Side-chain changes in a nanobody modelled against a RelE/StbE family toxin

The target is a type II toxin-antitoxin system mRNA interferase toxin of the RelE/StbE family, from the Patescibacteria group.

Target sequence: MHLRTLTVRLKMSSIKSKRIEFTNLFNKQRDSAPLDVKIAFRDALELFLEHPTHAALRNHTLAGKYAGVHSIDVTADWRALYRKESEQIIFVALGTHAELYG

Starting nanobody, the first template, numbered sequentially along the chain: QVQLVESGGALVQPGGSLRLSCAASGFTVRTSIMRWYRQAPGKEREWVAGMYPHLNVTSYEDSVKGRFTISRDDARNTVYLQMNSLKPEDTAVYYCNVNLGGDYWGQGTQVTVSS

This is the structural model for those sequences.
């Protein structure tokens, strides 16, 4: 599999030339997620790349123990968390609101 | 074999309307992320609109929001871009796009907005 199209998106992203990375924890959480959540994340990621401020994503910075981490909605209950760095966006967790914040 | 064929591009006056079509084959439009891009001379290809079916969301670049509408006809496996209140700065070649583990593009259709 091509490096999962990350290189192509770095050229075309509205987040400009940033690389998209996934932590091992994120990948484990995505692999164990329900199929509908996996597909919703595909759509959420693709929307994020072109329009990261779209209202449907409710993209926002977290506070407290998650300072410096951002959240986007995947479904009504599921969230994807990421860090924004100068050269990359790193998805660090995927889970329900209760799993991530509870 | 994935194929996208755009049509409907034309010369129109400012304030006019056009509807572009993107006939798709080799995959199902209903469940795919479908996008429109455009490229003006000497500029980079830029995103215009997208459909994100599992989120049930459509999304638009700020300069076209309220004027352009992306839609689809599942029976015809076709995506549309309805363009209203056209401006000279909308002049470009318009491309349909789908990502199916890699990007696929049509040949483009020329839209020219000029008095």
């Amino acid at each position: 599999m091509h490096l999962r199209t990350l290189t192509v998106r770095l050229k075309m992203s509205s987040i400009k030339s940033k690389r998209i990375e996934f932590t091992n924890l994120f990948n484990k959480q995505r692999d164990s997620a329900p199929l509908d959540v996996k597909i919703a994340f595909r759509d959420a990621l693709e929307l994020f790349l072109e329009h990261p401020t779209h209202a449907a994503l409710r993209n926002h910075t977290l506070a407290g123990k998650y300072a410096g981490v951002h959240s986007i909605d995947v479904t009504a209950d599921w969230r994807a968390l990421y860090r924004k760095e100068s050269e990359q966006i790193i998805f660090v967790a995927l889970g329900t609101h209760a799993e991530l914040y509870g | 074999q994935v194929q996208l064929v755009e049509s409907g591009g034309a010369l129109v006056q400012p304030g006019g309307s056009l509807r572009l079509s993107c006939a798709a084959s080799g995959f199902t439009v209903r469940t795919s992320i479908m996008r429109w891009y455009r490229q003006a001379p000497g500029k980079e290809r830029e995103w215009v609109a997208g459909m994100y079916p599992h989120l049930n969301v459509t999304s638009y670049e700020d300069s076209v929001k309220g004027r352009f509408t992306i839609s689809r006809d599942d029976a015809r496996n076709t995506v549309y871009l309805q363009m209203n209140s056209l401006k000279p700065e909308d002049t470009a070649v318009y491309y349909c796009n789908v990502n199916l583990g890699g990007d696929y593009w049509g040949q483009g259709t020329q839209v020219t907005v000029s008095s």

All structures and binding outcomes here are computational predictions, and none has been measured.

1. The first design carries Y52V in CDR2, and the predicted effect is strongly negative. In the template, the ring of Y52 lies against D43, E46 and L47 on a target helix. With valine, the complex cannot be modelled reliably. A short branched side chain probably cannot cover the same stretch of helix.

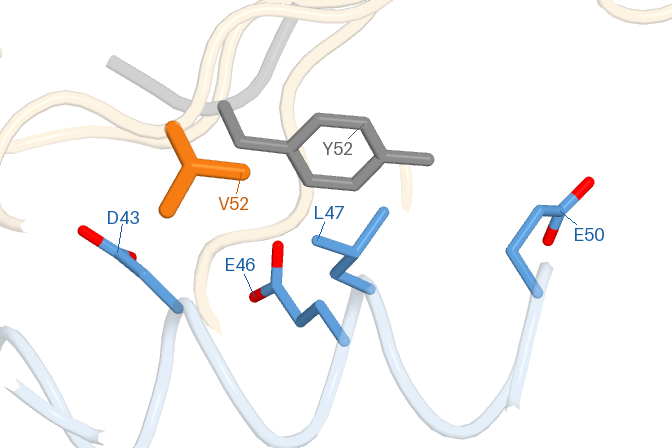
Y52V beside target D43, E46, L47 and E50, with the old side chain in gray, the new one in orange and target residues in blue. Dashes in these pictures mark polar contacts in a single prediction; the description keeps to bonds found in a majority of the models.

2. P53G, at the next CDR2 position, is computed to be highly unfavorable. P53 only grazes target R42 and D43, yet the glycine variant has no dependable placement. Such light contact does not explain the loss. Proline restricts the backbone and may hold the loop in a shape that presents its neighbors to the target.

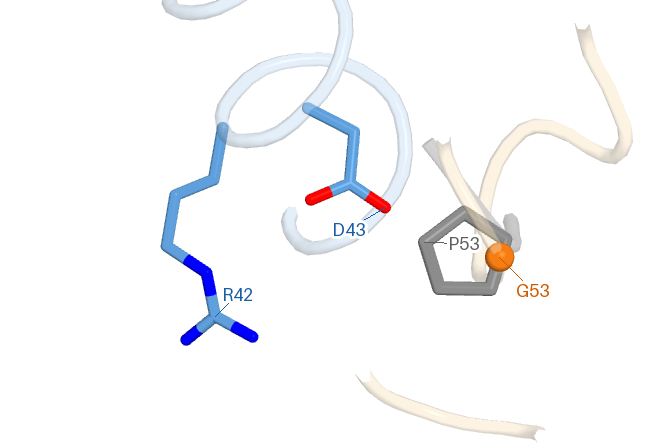
P53G with target R42 and D43.

3. With T31V/I33L/R35Q in CDR1, the modelled interaction gets much weaker. In the template, T31 makes a backbone hydrogen bond to target R42, and I33 rests against R42, D43 and E46. R35 forms a salt bridge with target E46, hydrogen-bonds to its backbone and touches E50. The variant's binding geometry is uncertain. Removing a positive charge beside two glutamates is a plausible cause, but the changes are not tested separately.

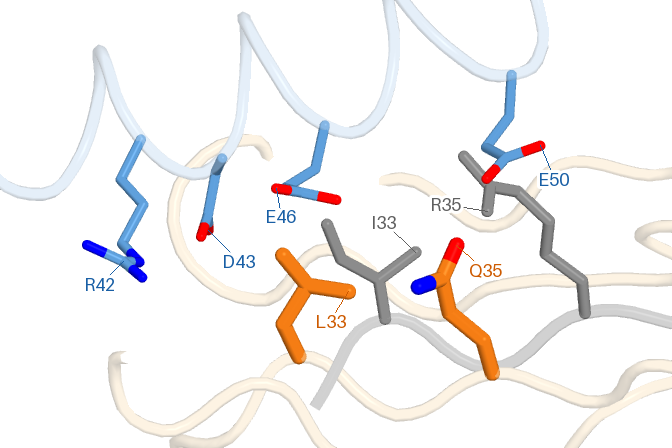
The I33L and R35Q changes with target R42, D43, E46 and E50.

4. G101R in CDR3 leaves the prediction about level with the template. Neither glycine nor arginine keeps a consistent contact with the target, so the added charge appears to find no partner. The template retains G101.

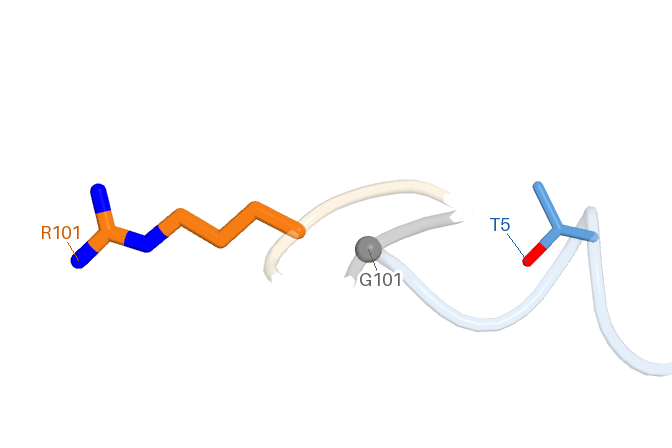
G101R with target T5.

5. The L55D design comes out far behind in the prediction. L55, in CDR2, sits against target D43, A44 and L47 and makes a backbone hydrogen bond to D43. No trustworthy arrangement emerges for the variant. Aspartate would remove nonpolar cover from the target's alanine and leucine and bring a negative charge near D43, and either could be costly.

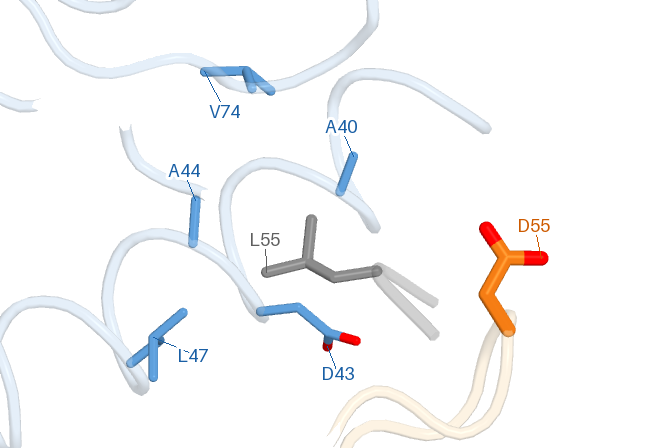
L55D laid onto the template's pose, with target A40, D43, A44, L47 and V74.

6. For I33R in CDR1, the predicted effect is large and negative. The compact isoleucine fits against target R42, D43 and E46, whereas the arginine variant cannot be placed with confidence. The nearby acids might seem to invite a positive charge, but arginine may be too long for this space or be repelled by target R42.

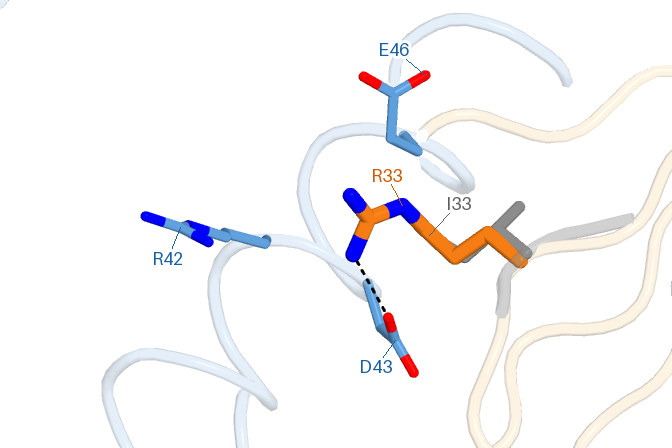
I33R with target R42, D43 and E46.

7. Y52P makes the modelled interaction much weaker. The tyrosine's contacts with target D43, E46 and L47 give way to an unresolved binding mode. Proline, like valine, lacks the broad aromatic face, and it may also distort the CDR2 backbone.

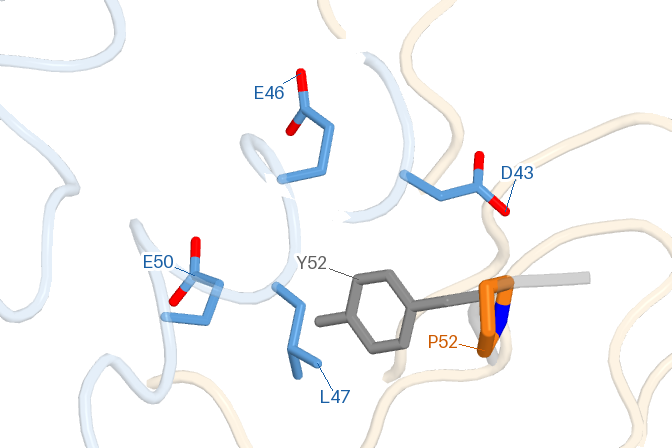
Y52P superimposed on the template's pose, with target D43, E46, L47 and E50.

8. L55R is computed to be unfavorable, though less so than L55D. Arginine still lies against target D43 and A44 and adds hydrogen bonds to the backbone of target A56, D73 and V74. It loses leucine's contact with target L47 and the backbone hydrogen bond to D43. Its long hydrocarbon stem may partly stand in for leucine, but the new polar bonds apparently do not repay the losses.

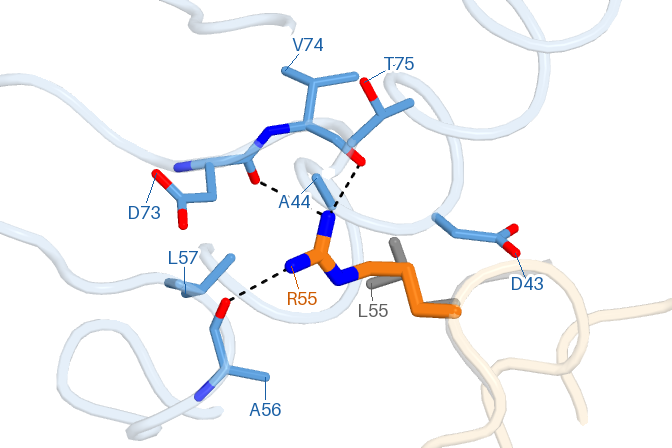
L55R with target D43, A44, A56, D73 and V74 among the surrounding residues.

9. H54R in the binder's CDR2 has an essentially neutral predicted effect. The histidine touches target I39, A40 and D43 and makes a backbone hydrogen bond to D43. Arginine preserves all of this and adds a salt bridge with target D36. The cost of ordering and desolvating a long charged side chain may cancel that gain. The change is not kept.

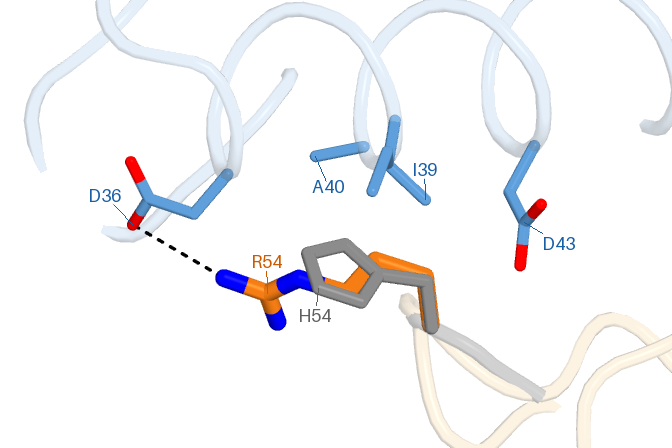
The binder's H54R with target D36, I39, A40 and D43.

10. Y52T/L55N/T58V, all in CDR2, is computed to be strongly unfavorable. In the template, Y52 and L55 cover the target helix from D43 to L47, while T58 makes a backbone hydrogen bond to target H54. The variant's position on the target is unclear. Smaller polar residues at 52 and 55 would strip away much of that cover, although no single change can be blamed.

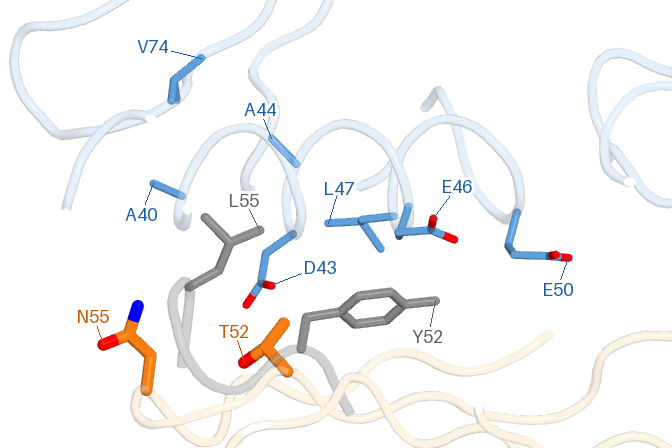
The L55N and Y52T changes laid onto the template's pose, with target A40, D43, A44, E46, L47, E50 and V74.

11. V57F in CDR2 puts the design well behind the template in the prediction. V57 nestles against target L47 and target H54, and with phenylalanine there is no credible model of the complex. Both side chains are hydrophobic, which suggests that the ring is too bulky for the site.

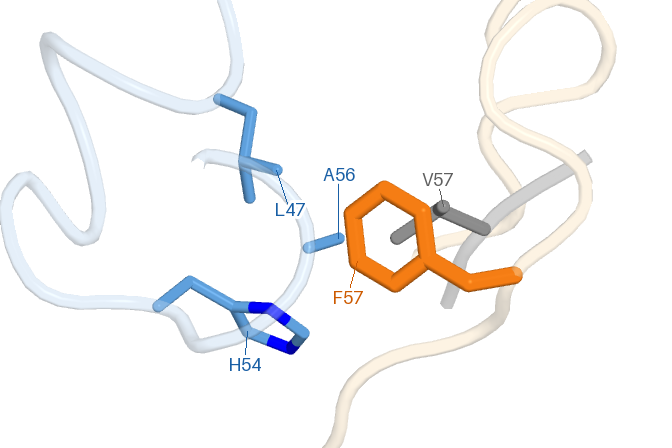
V57F with target L47, H54 and A56.

12. With L55S, the predicted effect is sharply negative. Leucine's contacts with target D43, A44 and L47 have no reliably modelled replacement. Serine is uncharged, so repulsion from D43 is unlikely to be the whole problem at this position. Loss of nonpolar bulk fits both this result and L55D.

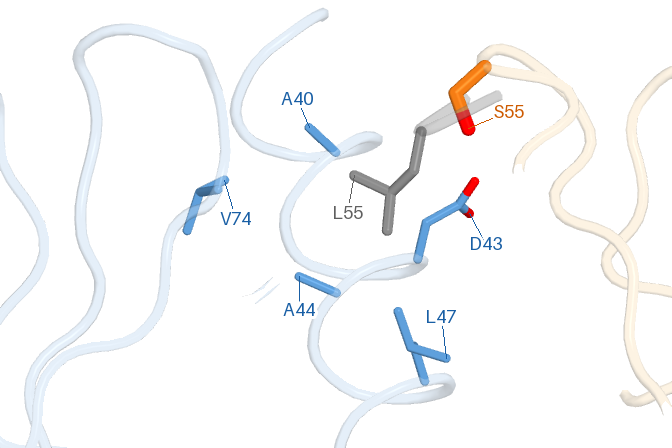
L55S placed in the template's pose, with target A40, D43, A44, L47 and V74.

13. L55T also weakens the modelled interaction greatly and leaves the binding geometry in doubt. Threonine has a methyl group that serine lacks, but it probably falls short of leucine's reach across target A44 and L47. The starting nanobody remains the template.

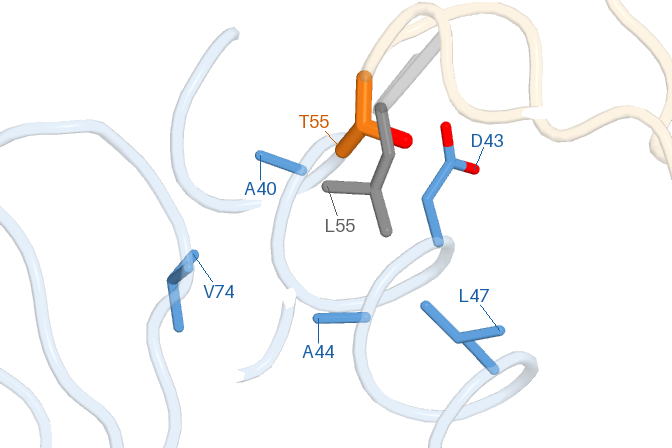
L55T with target A40, D43, A44, L47 and V74.

14. The binder change H54A comes out far ahead in the prediction. Alanine keeps the histidine's contacts with target I39 and D43, including the backbone hydrogen bond, but no longer touches A40. Binder L55 now contacts target A40 and gives up its own backbone hydrogen bond to D43. This modest exchange does not by itself explain so large a gain. A small side chain may let CDR2 settle more comfortably on the helix, which neither histidine nor arginine would allow. This design becomes the template.

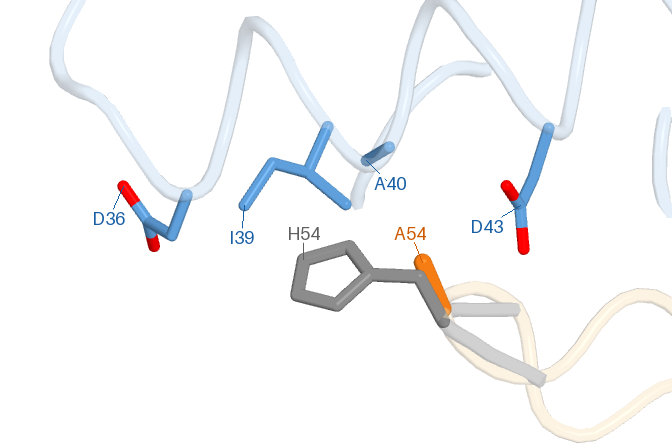
The binder's H54A with target D36, I39, A40 and D43.

15. R35K in CDR1 is computed to be favorable. In the current template, R35 forms salt bridges with target E46 and E50 while sitting near the like charge of target R9. Lysine retains the salt bridges and the proximity to R9, but drops the hydrogen bond to the E46 backbone and the close packing against E50. The contacts offer no clear reason for the gain, though a smaller charged tip may fit more easily among these residues. The template now carries H54A/R35K.

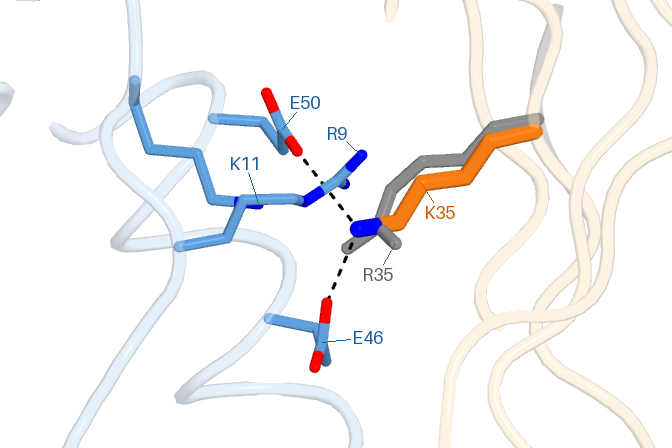
R35K with target R9, K11, E46 and E50.

16. For Y52G, the modelled interaction is far weaker than the template's. Glycine removes the side chain that covers target D43, E46 and L47, and the complex is no longer well defined. Together with the valine and proline results, this suggests that the interface depends on the tyrosine's broad surface even after H54A/R35K.

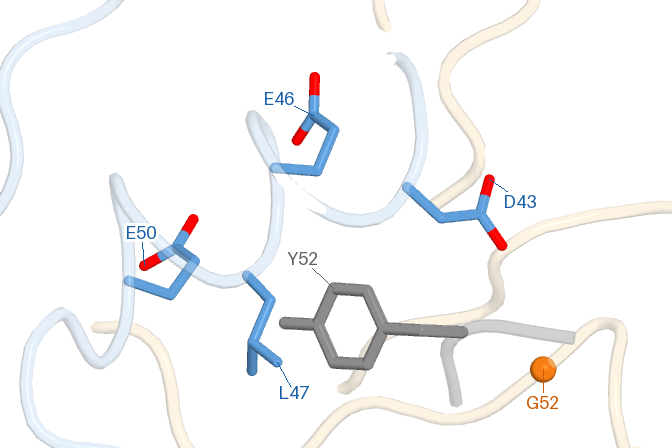
Y52G overlaid on the template's pose, with target D43, E46, L47 and E50.

17. T58S in CDR2 makes little difference to the prediction. Serine maintains threonine's backbone hydrogen bond to target H54, as expected for a bond that needs no particular side chain. Framework W47 of the binder loses its contact with target H51 at no evident cost. T58 stays in the template.

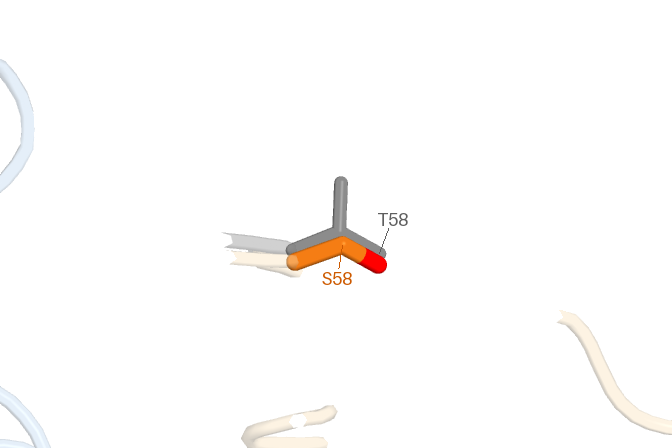
T58S, with no target residue near enough to be drawn.

18. The predicted effect of K35N is negative. Lysine's salt bridges with target E46 and E50 disappear, and asparagine makes no lasting contact. Binder Y37 also loses its hydrogen bond to target E50, while binder V57 gains a contact with target L47. Pairing with the glutamates appears to be worth more than relief from the like charge of target R9, so K35 is retained.

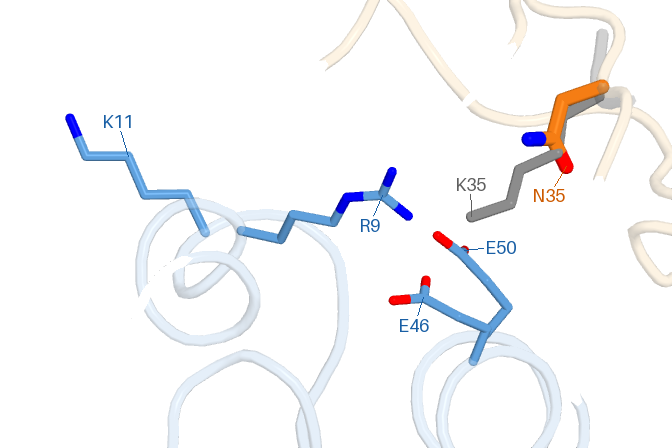
K35N with target R9, K11, E46 and E50.

19. With I33V/N99L/G101T, the modelled interaction gets stronger. In CDR1, V33 keeps isoleucine's contacts with target D43 and E46 but not R42. In CDR3, N99 only brushes target E46, whereas L99 lies against E46 and the helical target residues T5 and L6. T101 just reaches target T5, where glycine had no stable contact.

Elsewhere, binder K35 gains a hydrogen bond to the backbone of target E46, and both K35 and Y37 move into close contact with target E50. Binder L55 loses its contact with target A40, and T58 its backbone hydrogen bond to target H54. The new nonpolar contact at position 99 is a plausible source of the gain, but no variant isolates it. All three changes are kept.

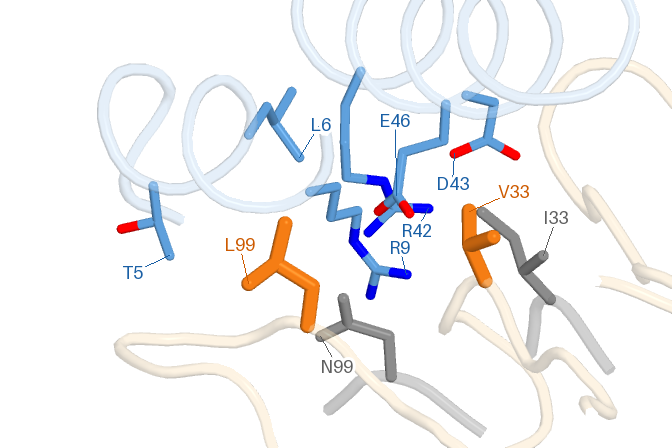
The I33V and N99L changes with target T5, L6, R9, R42, D43 and E46.

The best design overall carries I33V/R35K/H54A/N99L/G101T. It comes out far ahead of the starting nanobody in the prediction, and its interface is modelled with confidence.

Final sequence: QVQLVESGGALVQPGGSLRLSCAASGFTVRTSVMKWYRQAPGKEREWVAGMYPALNVTSYEDSVKGRFTISRDDARNTVYLQMNSLKPEDTAVYYCNVLLTGDYWGQGTQVTVSS

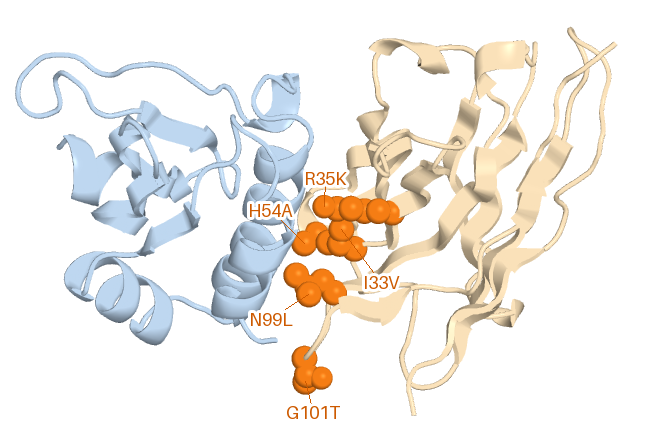
The whole final complex, with the target in pale blue, the binder in pale orange and side chains that differ from the start as orange spheres.

The predictions favor a binder that closely covers the target helix from I39 to E50. On the binder, Y52 supplies a broad aromatic face over target D43, E46 and L47, and L55 supplies nonpolar bulk against D43, A44 and L47. Between them, the models prefer proline to glycine at 53 and a small alanine at 54, which keeps the backbone hydrogen bond to target D43. Binder position 35 does best with a positive charge for target E46 and E50, with lysine ahead of arginine.

The best design also has a compact hydrophobic residue at 33 and a leucine at 99 reaching target T5 and L6, although their individual contributions are unknown. Around this core, binder T31 hydrogen-bonds to target R42, Y37 to R9 and E50, N97 to R9, and S59 to H51, while framework W47 rests against target E50 and H51.

The predictions argue against shrinking binder Y52, putting polar or charged residues at 55, removing the charge at 35, and placing arginine at 33 or phenylalanine at 57. Extra polar bonds from arginine at 54 or 55 bring no computed advantage, so a close fit to the helix appears to matter more than added contacts at its edges.